The target is the 50S ribosomal protein L7ae from a Bacillota bacterium: MSYLNMLGLAQAAGAVVAGEGAVEAALRKSRVRLLLLASDASSNTTKRFRNLARRFQVPLLVIPASKDELGKCIGKGMRAVVGLTRHEFARLIEQGVQHEERAKTL

The starting binder is a nanobody (VHH): QVQLVETGGGLVQPGGSLKLSCAASGSISSAIALGWYRQAPGKQRELVATMTSGGDTASEDSVKGRFTISRDNAKNTVYLQMNSLKPEDTAVYYCNAMYLRGGVREYWGQGTQVTVSS

A model of the two together, with the target as the first chain:
């Protein structure tokens, strides 16, 4: 199962927050375990969330998926940023991203 | 309601192996996530390994390469193969199953003790 399909499962389980405002609010409440940033996020969005991730000490991954792909996998329109709120899904998605990167380099 | 019962714990020497089993009273093929957690005395319960319905797995770095989660859907059983056991693996091990049934429903077993000591 791809990490995007795992994101869809996480969304169904209520473990995803999506969109810049909702993700920032969840960060300020210490609810985010992992941040994901789409590969084509704007420079403003990228800078904003790198700074927030550093401030709140939350790991951030820039994933190969576009904003369109990221939104589609959770049943929504384009999303530049999502946050995982449960550590189980954060670990599964981290490992899924790493697995796909290794498969590309072999 | 799903009941989970862990078995296979016990006393083992460092470097040894154990295989834990978690028998479920309901279907595990419909669970969105299955997992093994552990809790050592005085510590918080921590994730050890997890598996999705599609068979994708993840494990914590401290057990990666040593512990393997697996399942048998026909037997409604989840397994944890533990190799190269260390004293720091000593804990109560819990099985967890997560379902989506109008919301998230989680079920926990009662736990099985694993003790790694000379």
């Amino acid at each position: 199962m791809s990490y995007l399909n795992m994101l869809g499962l996480a969304q169904a389980a209520g473990a995803v927050v999506a969109g810049e405002g909702a993700v920032e609010a969840a960060l300020r409440k210490s609810r985010v375990r992992l941040l994901l940033l789409a590969s084509d996020a704007s420079s403003n969005t990228t800078k904003r969330f790198r700074n927030l991730a550093r401030r709140f000490q939350v790991p951030l991954l820039v994933i190969p998926a576009s904003k369109d792909e990221l939104g589609k996998c959770i049943g929504k329109g384009m999303r530049a940023v999502v946050g995982l709120t449960r550590h189980e899904f954060a670990r599964l998605i981290e490992q899924g991203v790493q697995h796909e990167e290794r498969a590309k380099t072999l | 309601q799903v009941q989970l019962v862990e078995t296979g714990g016990g006393l083992v020497q460092p470097g040894g192996s154990l295989k834990l089993s978690c028998a479920a009273s309901g279907s595990i093929s419909s669970a969105i996530a299955l997992g093994w957690y552990r809790q050592a005395p005085g510590k918080q319960r921590e994730l050890v390994a997890t598996m999705t319905s599609g068979g994708d797995t993840a494990s914590e770095d401290s057990v990666k390469g040593r512990f393997t989660i697996s399942r048998d859907n026909a037997k409604n059983t989840v397994y944890l193969q533990m190799n190269s056991l260390k004293p720091e693996d000593t804990a109560v091990y819990y099985c967890n199953a997560m379902y989506l049934r109008g919301g998230v429903r989680e079920y926990w077993g009662q736990g099985t003790q694993v003790t790694v000591s000379s």

The site on the target is mostly helical. It combines nonpolar M6, L9, A12, A13, F89 and L92 with polar or charged H87, E88, R91 and Q95, while loops contribute M1 and R86. Residues are numbered sequentially along each chain, not by an antibody scheme. All structures and binding effects here, however believable, are computed rather than measured.

## Trial 1: positions 100 and 104

The starting nanobody has no reliable placement on the target. What happens with L to F at position 100 and V to I at position 104, both in CDR3?

Result: Predicted affinity is lower, and the start remains the running best. The variant also lacks a reliable placement, so no contacts explain the drop.

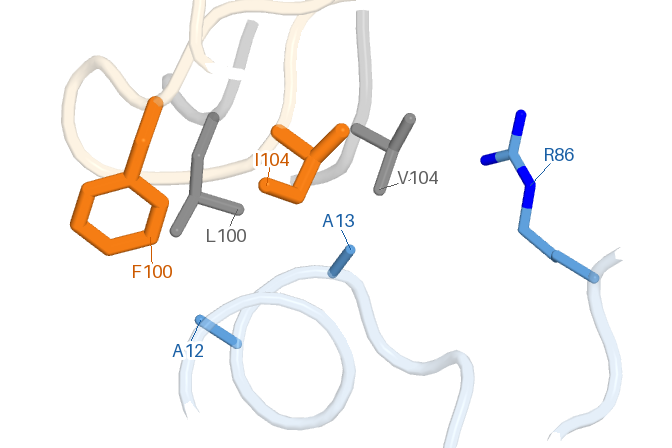
L to F at position 100 and V to I at position 104, with old side chains gray, new ones orange, and target A12, A13 and R86 blue. Only one of the repeated predictions is pictured each time, with dashes for its possible hydrogen bonds; the description keeps to bonds found in a majority of the models.

## Trial 2: position 56

With no dependable contacts to go on, what would you expect from D to F at position 56, in CDR2?

Result: Computed binding goes up sharply, making this the running best. The nanobody now takes a defined pose, with F56 against target M6. Trading a charge for a ring that can cover nonpolar surface may help it settle.

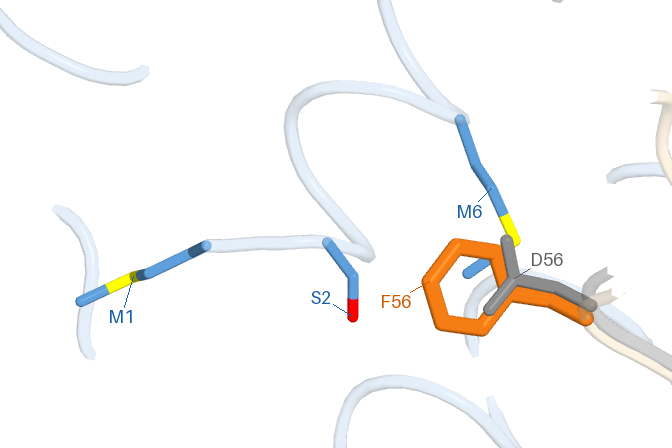
D to F at position 56, with target M1, S2 and M6.

## Trial 3: position 58

In CDR2, A58 rests against target R91 and L92. How does A to L at position 58 fare?

Result: The edit is expected to reduce affinity greatly and is dropped. The pose becomes uncertain, perhaps because the larger side chain does not fit this arrangement.

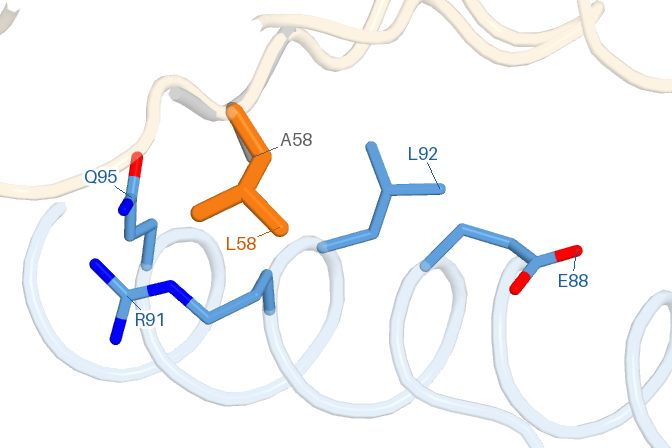
A to L at position 58, overlaid on the earlier design's pose, with target E88, R91, L92 and Q95.

## Trial 4: positions 33, 54 and 58

A33 in CDR1 and G54 in CDR2 make no lasting target contact, while A58 meets target R91 and L92. What if A to L at position 33, G to E at position 54 and A to L at position 58 come together?

Result: Predicted affinity is higher, and all three edits enter the running best. L33 lies against target F89 and L92, E54 against target M1, and L58 against target R91, L92 and Q95. Binder Y37 now touches and hydrogen-bonds to target E88. The binder backbone gains a hydrogen bond from T57 to target Q95 and loses those from S59 to target R91 and Q95.

This rearrangement may accommodate the leucine that fares badly alone, though no single edit can take the credit.

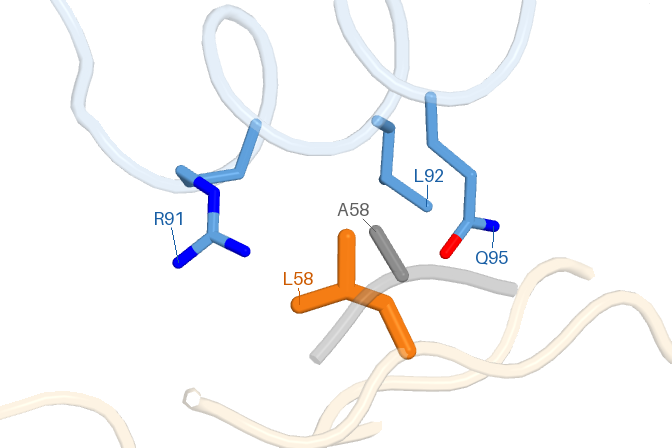
A to L at position 58, with target R91, L92 and Q95.

## Trial 5: positions 98 and 106

In CDR3, M98 contacts target F89, and E106 forms a salt bridge with target R86 near the like-charged target E88. What do M to V at position 98 and E to D at position 106 do?

Result: Computed binding goes down steeply, and neither edit is kept. D106 retains both the salt bridge and the acidic neighbor, but V98 leaves F89 and only grazes R86. Packing against target E88 passes from binder Y37 to L33. The lost F89 contact is a plausible cause, although the edits are not separated here.

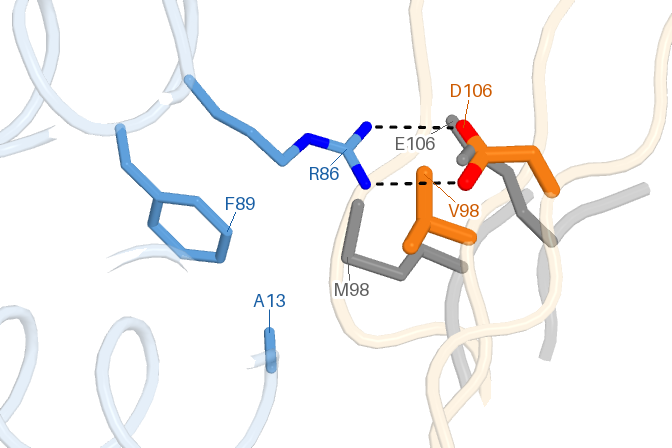
M to V at position 98 and E to D at position 106, with target A13, R86 and F89.

## Trial 6: positions 33, 54 and 104

Binder L33 touches target F89 and L92, E54 touches target M1, and V104 touches target A13. What follows from L to V at position 33, E to M at position 54 and V to M at position 104?

Result: Predicted affinity is much lower, so the running best stands. No dependable pose emerges. A shorter residue 33 might fall short of the nonpolar patch, but any of the edits could contribute.

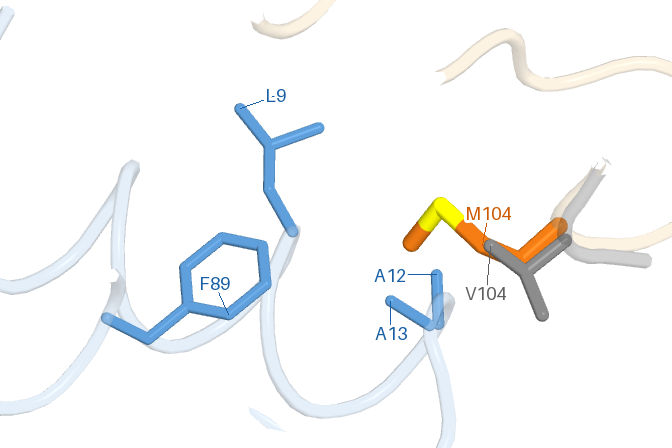
V to M at position 104, overlaid on the earlier design's pose, with target L9, A12, A13 and F89.

## Trial 7: position 98

Binder M98 leans on target F89. What is the effect of M to I at position 98?

Result: Computed binding goes down, and methionine stays. I98 merely brushes target R86 and E88, and binder L33 again replaces Y37 in packing against E88. Like valine, isoleucine branches near the backbone and probably lacks methionine's flexible reach toward F89.

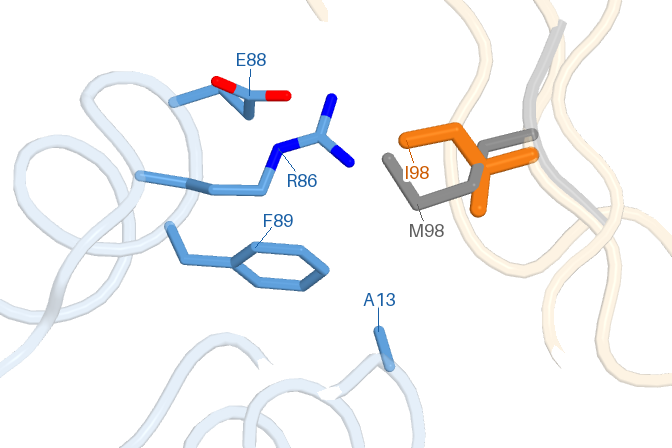
M to I at position 98, with target A13, R86, E88 and F89.

## Trial 8: positions 58 and 98

Binder L58 sits against target R91, L92 and Q95, and M98 against target F89. How does the site respond to L to Y at position 58 and M to W at position 98?

Result: The pair is expected to reduce affinity sharply and is discarded. The nanobody can no longer be placed reliably. One or both aromatic rings may be too bulky for the space.

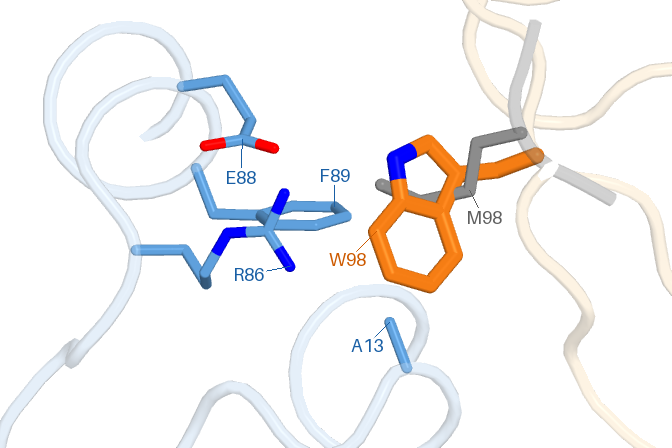
M to W at position 98, with target A13, R86, E88 and F89.

## Trial 9: position 98

With binder M98 still against target F89, what about M to D at position 98?

Result: Predicted affinity is far lower, and the running best is unchanged. There is no trustworthy pose. Aspartate is short and costly to strip of water, which likely makes it a poor partner for a nonpolar ring.

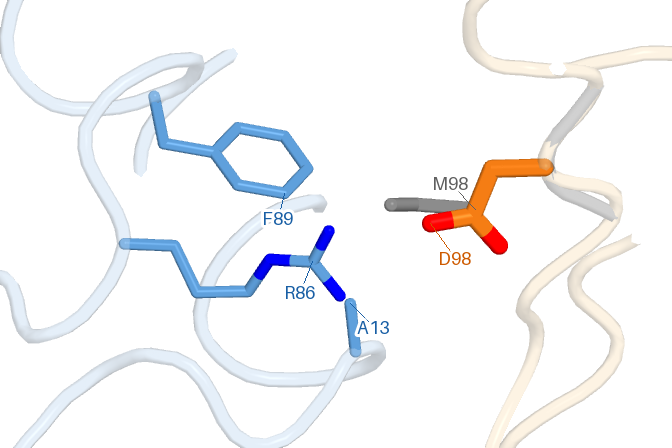
M to D at position 98, overlaid on the earlier design's pose, with target A13, R86 and F89.

## Trial 10: position 100

In CDR3, L100 covers target A12 and A13. What does L to R at position 100 bring?

Result: Computed binding goes down, so leucine is retained. R100 lies against target L9 instead. Binder V104 reaches target A12 and E54 hydrogen-bonds to the target M1 backbone, but binder Y37 and T52 lose their packing against target E88 and L92, respectively. The alanines offer no partner for a charge, which may explain the shift.

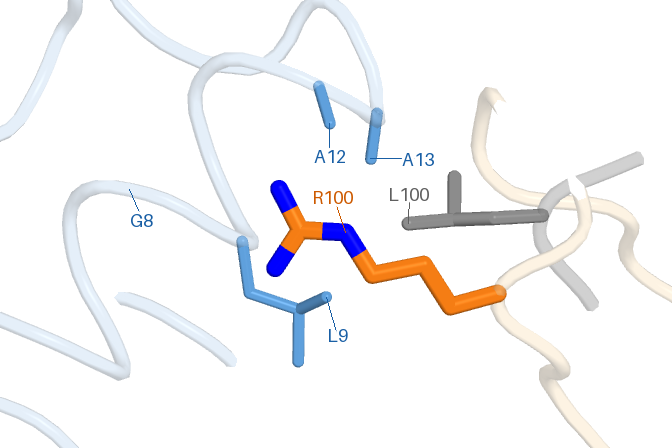
L to R at position 100, with target G8, L9, A12 and A13.

## Trial 11: position 106

Binder E106 pairs with target R86 but also lies near the negative target E88. Which way does E to W at position 106 tip the balance?

Result: Predicted affinity is much lower, and the edit is left behind. No pose is well supported. Tryptophan cannot form the salt bridge and adds bulk, costs that probably outweigh any relief from repulsion.

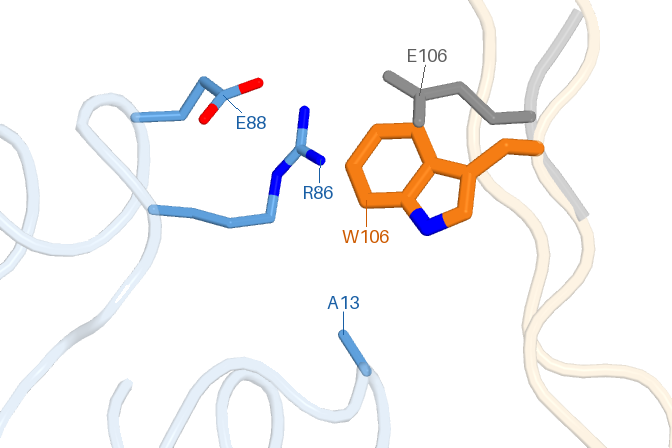
E to W at position 106, with target A13, R86 and E88.

## Trial 12: position 50

In CDR2, T50 touches target L92. What happens with T to N at position 50?

Result: This edit is expected to reduce affinity and is not kept. N50 still meets L92, and binder L33 gains contact with target E88. However, binder Y37 loses its hydrogen bond and packing with E88, and L100 leaves target A13. Threonine's shape may help keep the surrounding interface aligned.

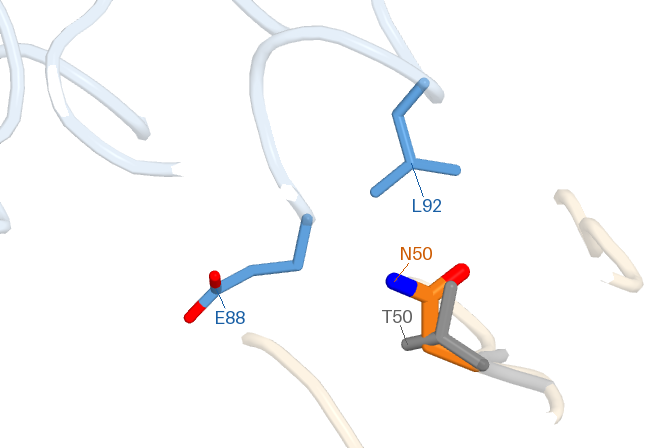
T to N at position 50, with target E88 and L92.

## Trial 13: position 100

Binder L100 spans target A12 and A13. How does L to V at position 100 compare?

Result: Computed binding is essentially unchanged, and the running best keeps leucine. V100 contacts A12 alone, suggesting that a smaller nonpolar side chain is enough here.

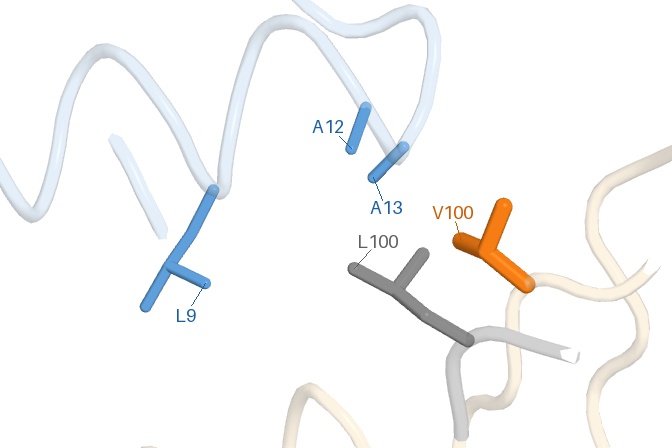
L to V at position 100, with target L9, A12 and A13.

## Trial 14: positions 100 and 106

Binder L100 rests on target A12 and A13, and E106 pairs with target R86. What comes of L to F at position 100 with E to V at position 106?

Result: Predicted affinity is far lower, and both edits are dropped. The pose is uncertain. Losing the salt bridge would fit trial 11, though the larger ring may also matter.

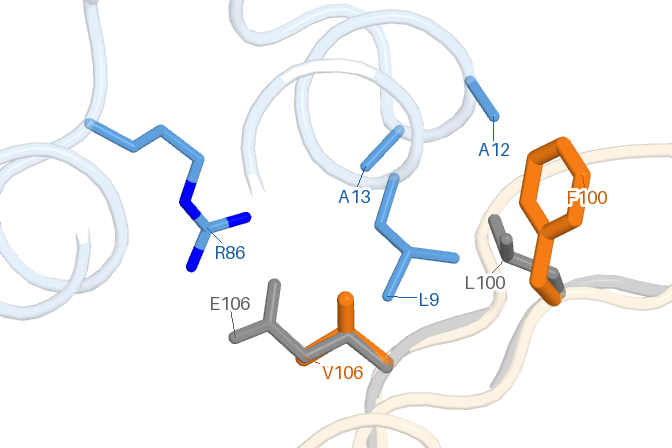
L to F at position 100 and E to V at position 106, overlaid on the earlier design's pose, with target L9, A12, A13 and R86.

## Trial 15: positions 56 and 104

In the running best, F56 no longer has a consistent target contact, and V104 touches target A13. What do F to D at position 56 and V to M at position 104 do together?

Result: The pair is expected to enhance affinity and joins the running best. Binder D56 and E54 both hydrogen-bond to the target M1 backbone, while M104 keeps the A13 contact. The new hydrogen bonds may explain the gain, but neither edit is isolated. Aspartate is the starting residue at 56, so its value seems to depend on the residues around it.

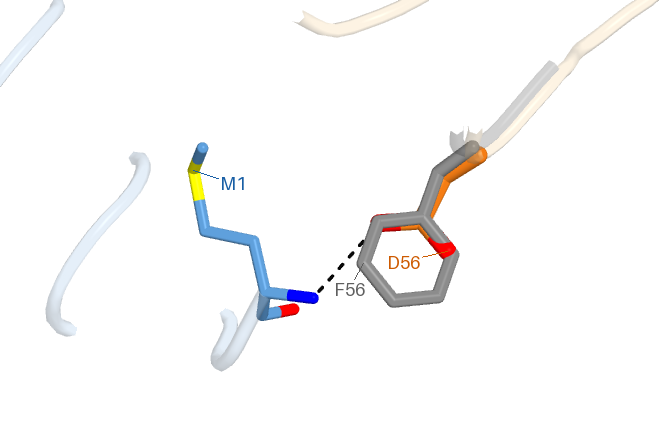
F to D at position 56, with target M1.

## Trial 16: position 100

Binder L100 still lies over target A12 and A13. What would you expect from L to D at position 100?

Result: Computed binding goes down sharply, so leucine stays. No reliable placement remains. Burying a short, charged side chain against alanines is probably costly, and aspartate lacks arginine's length to reach elsewhere.

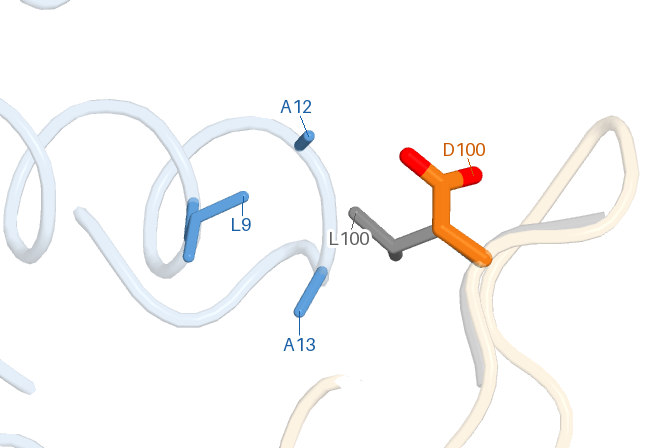
L to D at position 100, overlaid on the earlier design's pose, with target L9, A12 and A13.

## What this target wants

The overall best design comes from trial 15: QVQLVETGGGLVQPGGSLKLSCAASGSISSAILLGWYRQAPGKQRELVATMTSEGDTLSEDSVKGRFTISRDNAKNTVYLQMNSLKPEDTAVYYCNAMYLRGGMREYWGQGTQVTVSS

It differs from the start by carrying L33, E54, L58 and M104. Its predicted affinity is far higher, and its interface is modelled with confidence.

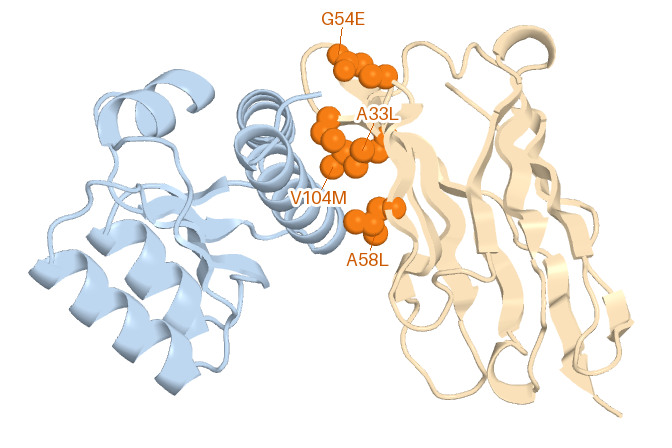
The whole final complex, with the target pale blue, the binder pale orange and side chains that differ from the start as orange spheres.

The predictions favor nonpolar cover for target F89 and L92, supplied by binder L33, L58 and M98, with T50 and T52 alongside. Position 98 does best with flexible, unbranched methionine. Over target A12 and A13, leucine or valine suits position 100, with binder M104 nearby.

Around that core, the favored design uses polar partners. Binder E106 pairs with target R86, and Y37 hydrogen-bonds to target E88. Binder E54 and D56 engage the target M1 backbone, and the T57 backbone engages target Q95. In the framework, E60 and D61 form salt bridges with target R91, and L47 lies against target H87 and E88, though no trial tests them.

The predictions argue against a charge at position 100, branched or acidic residues at 98, asparagine at 50, aromatic rings at 58 and 98 together, and removing the acid at 106. They also favor judging edits in context, since the same residue at 56 or 58 can belong to a worse design or a better one.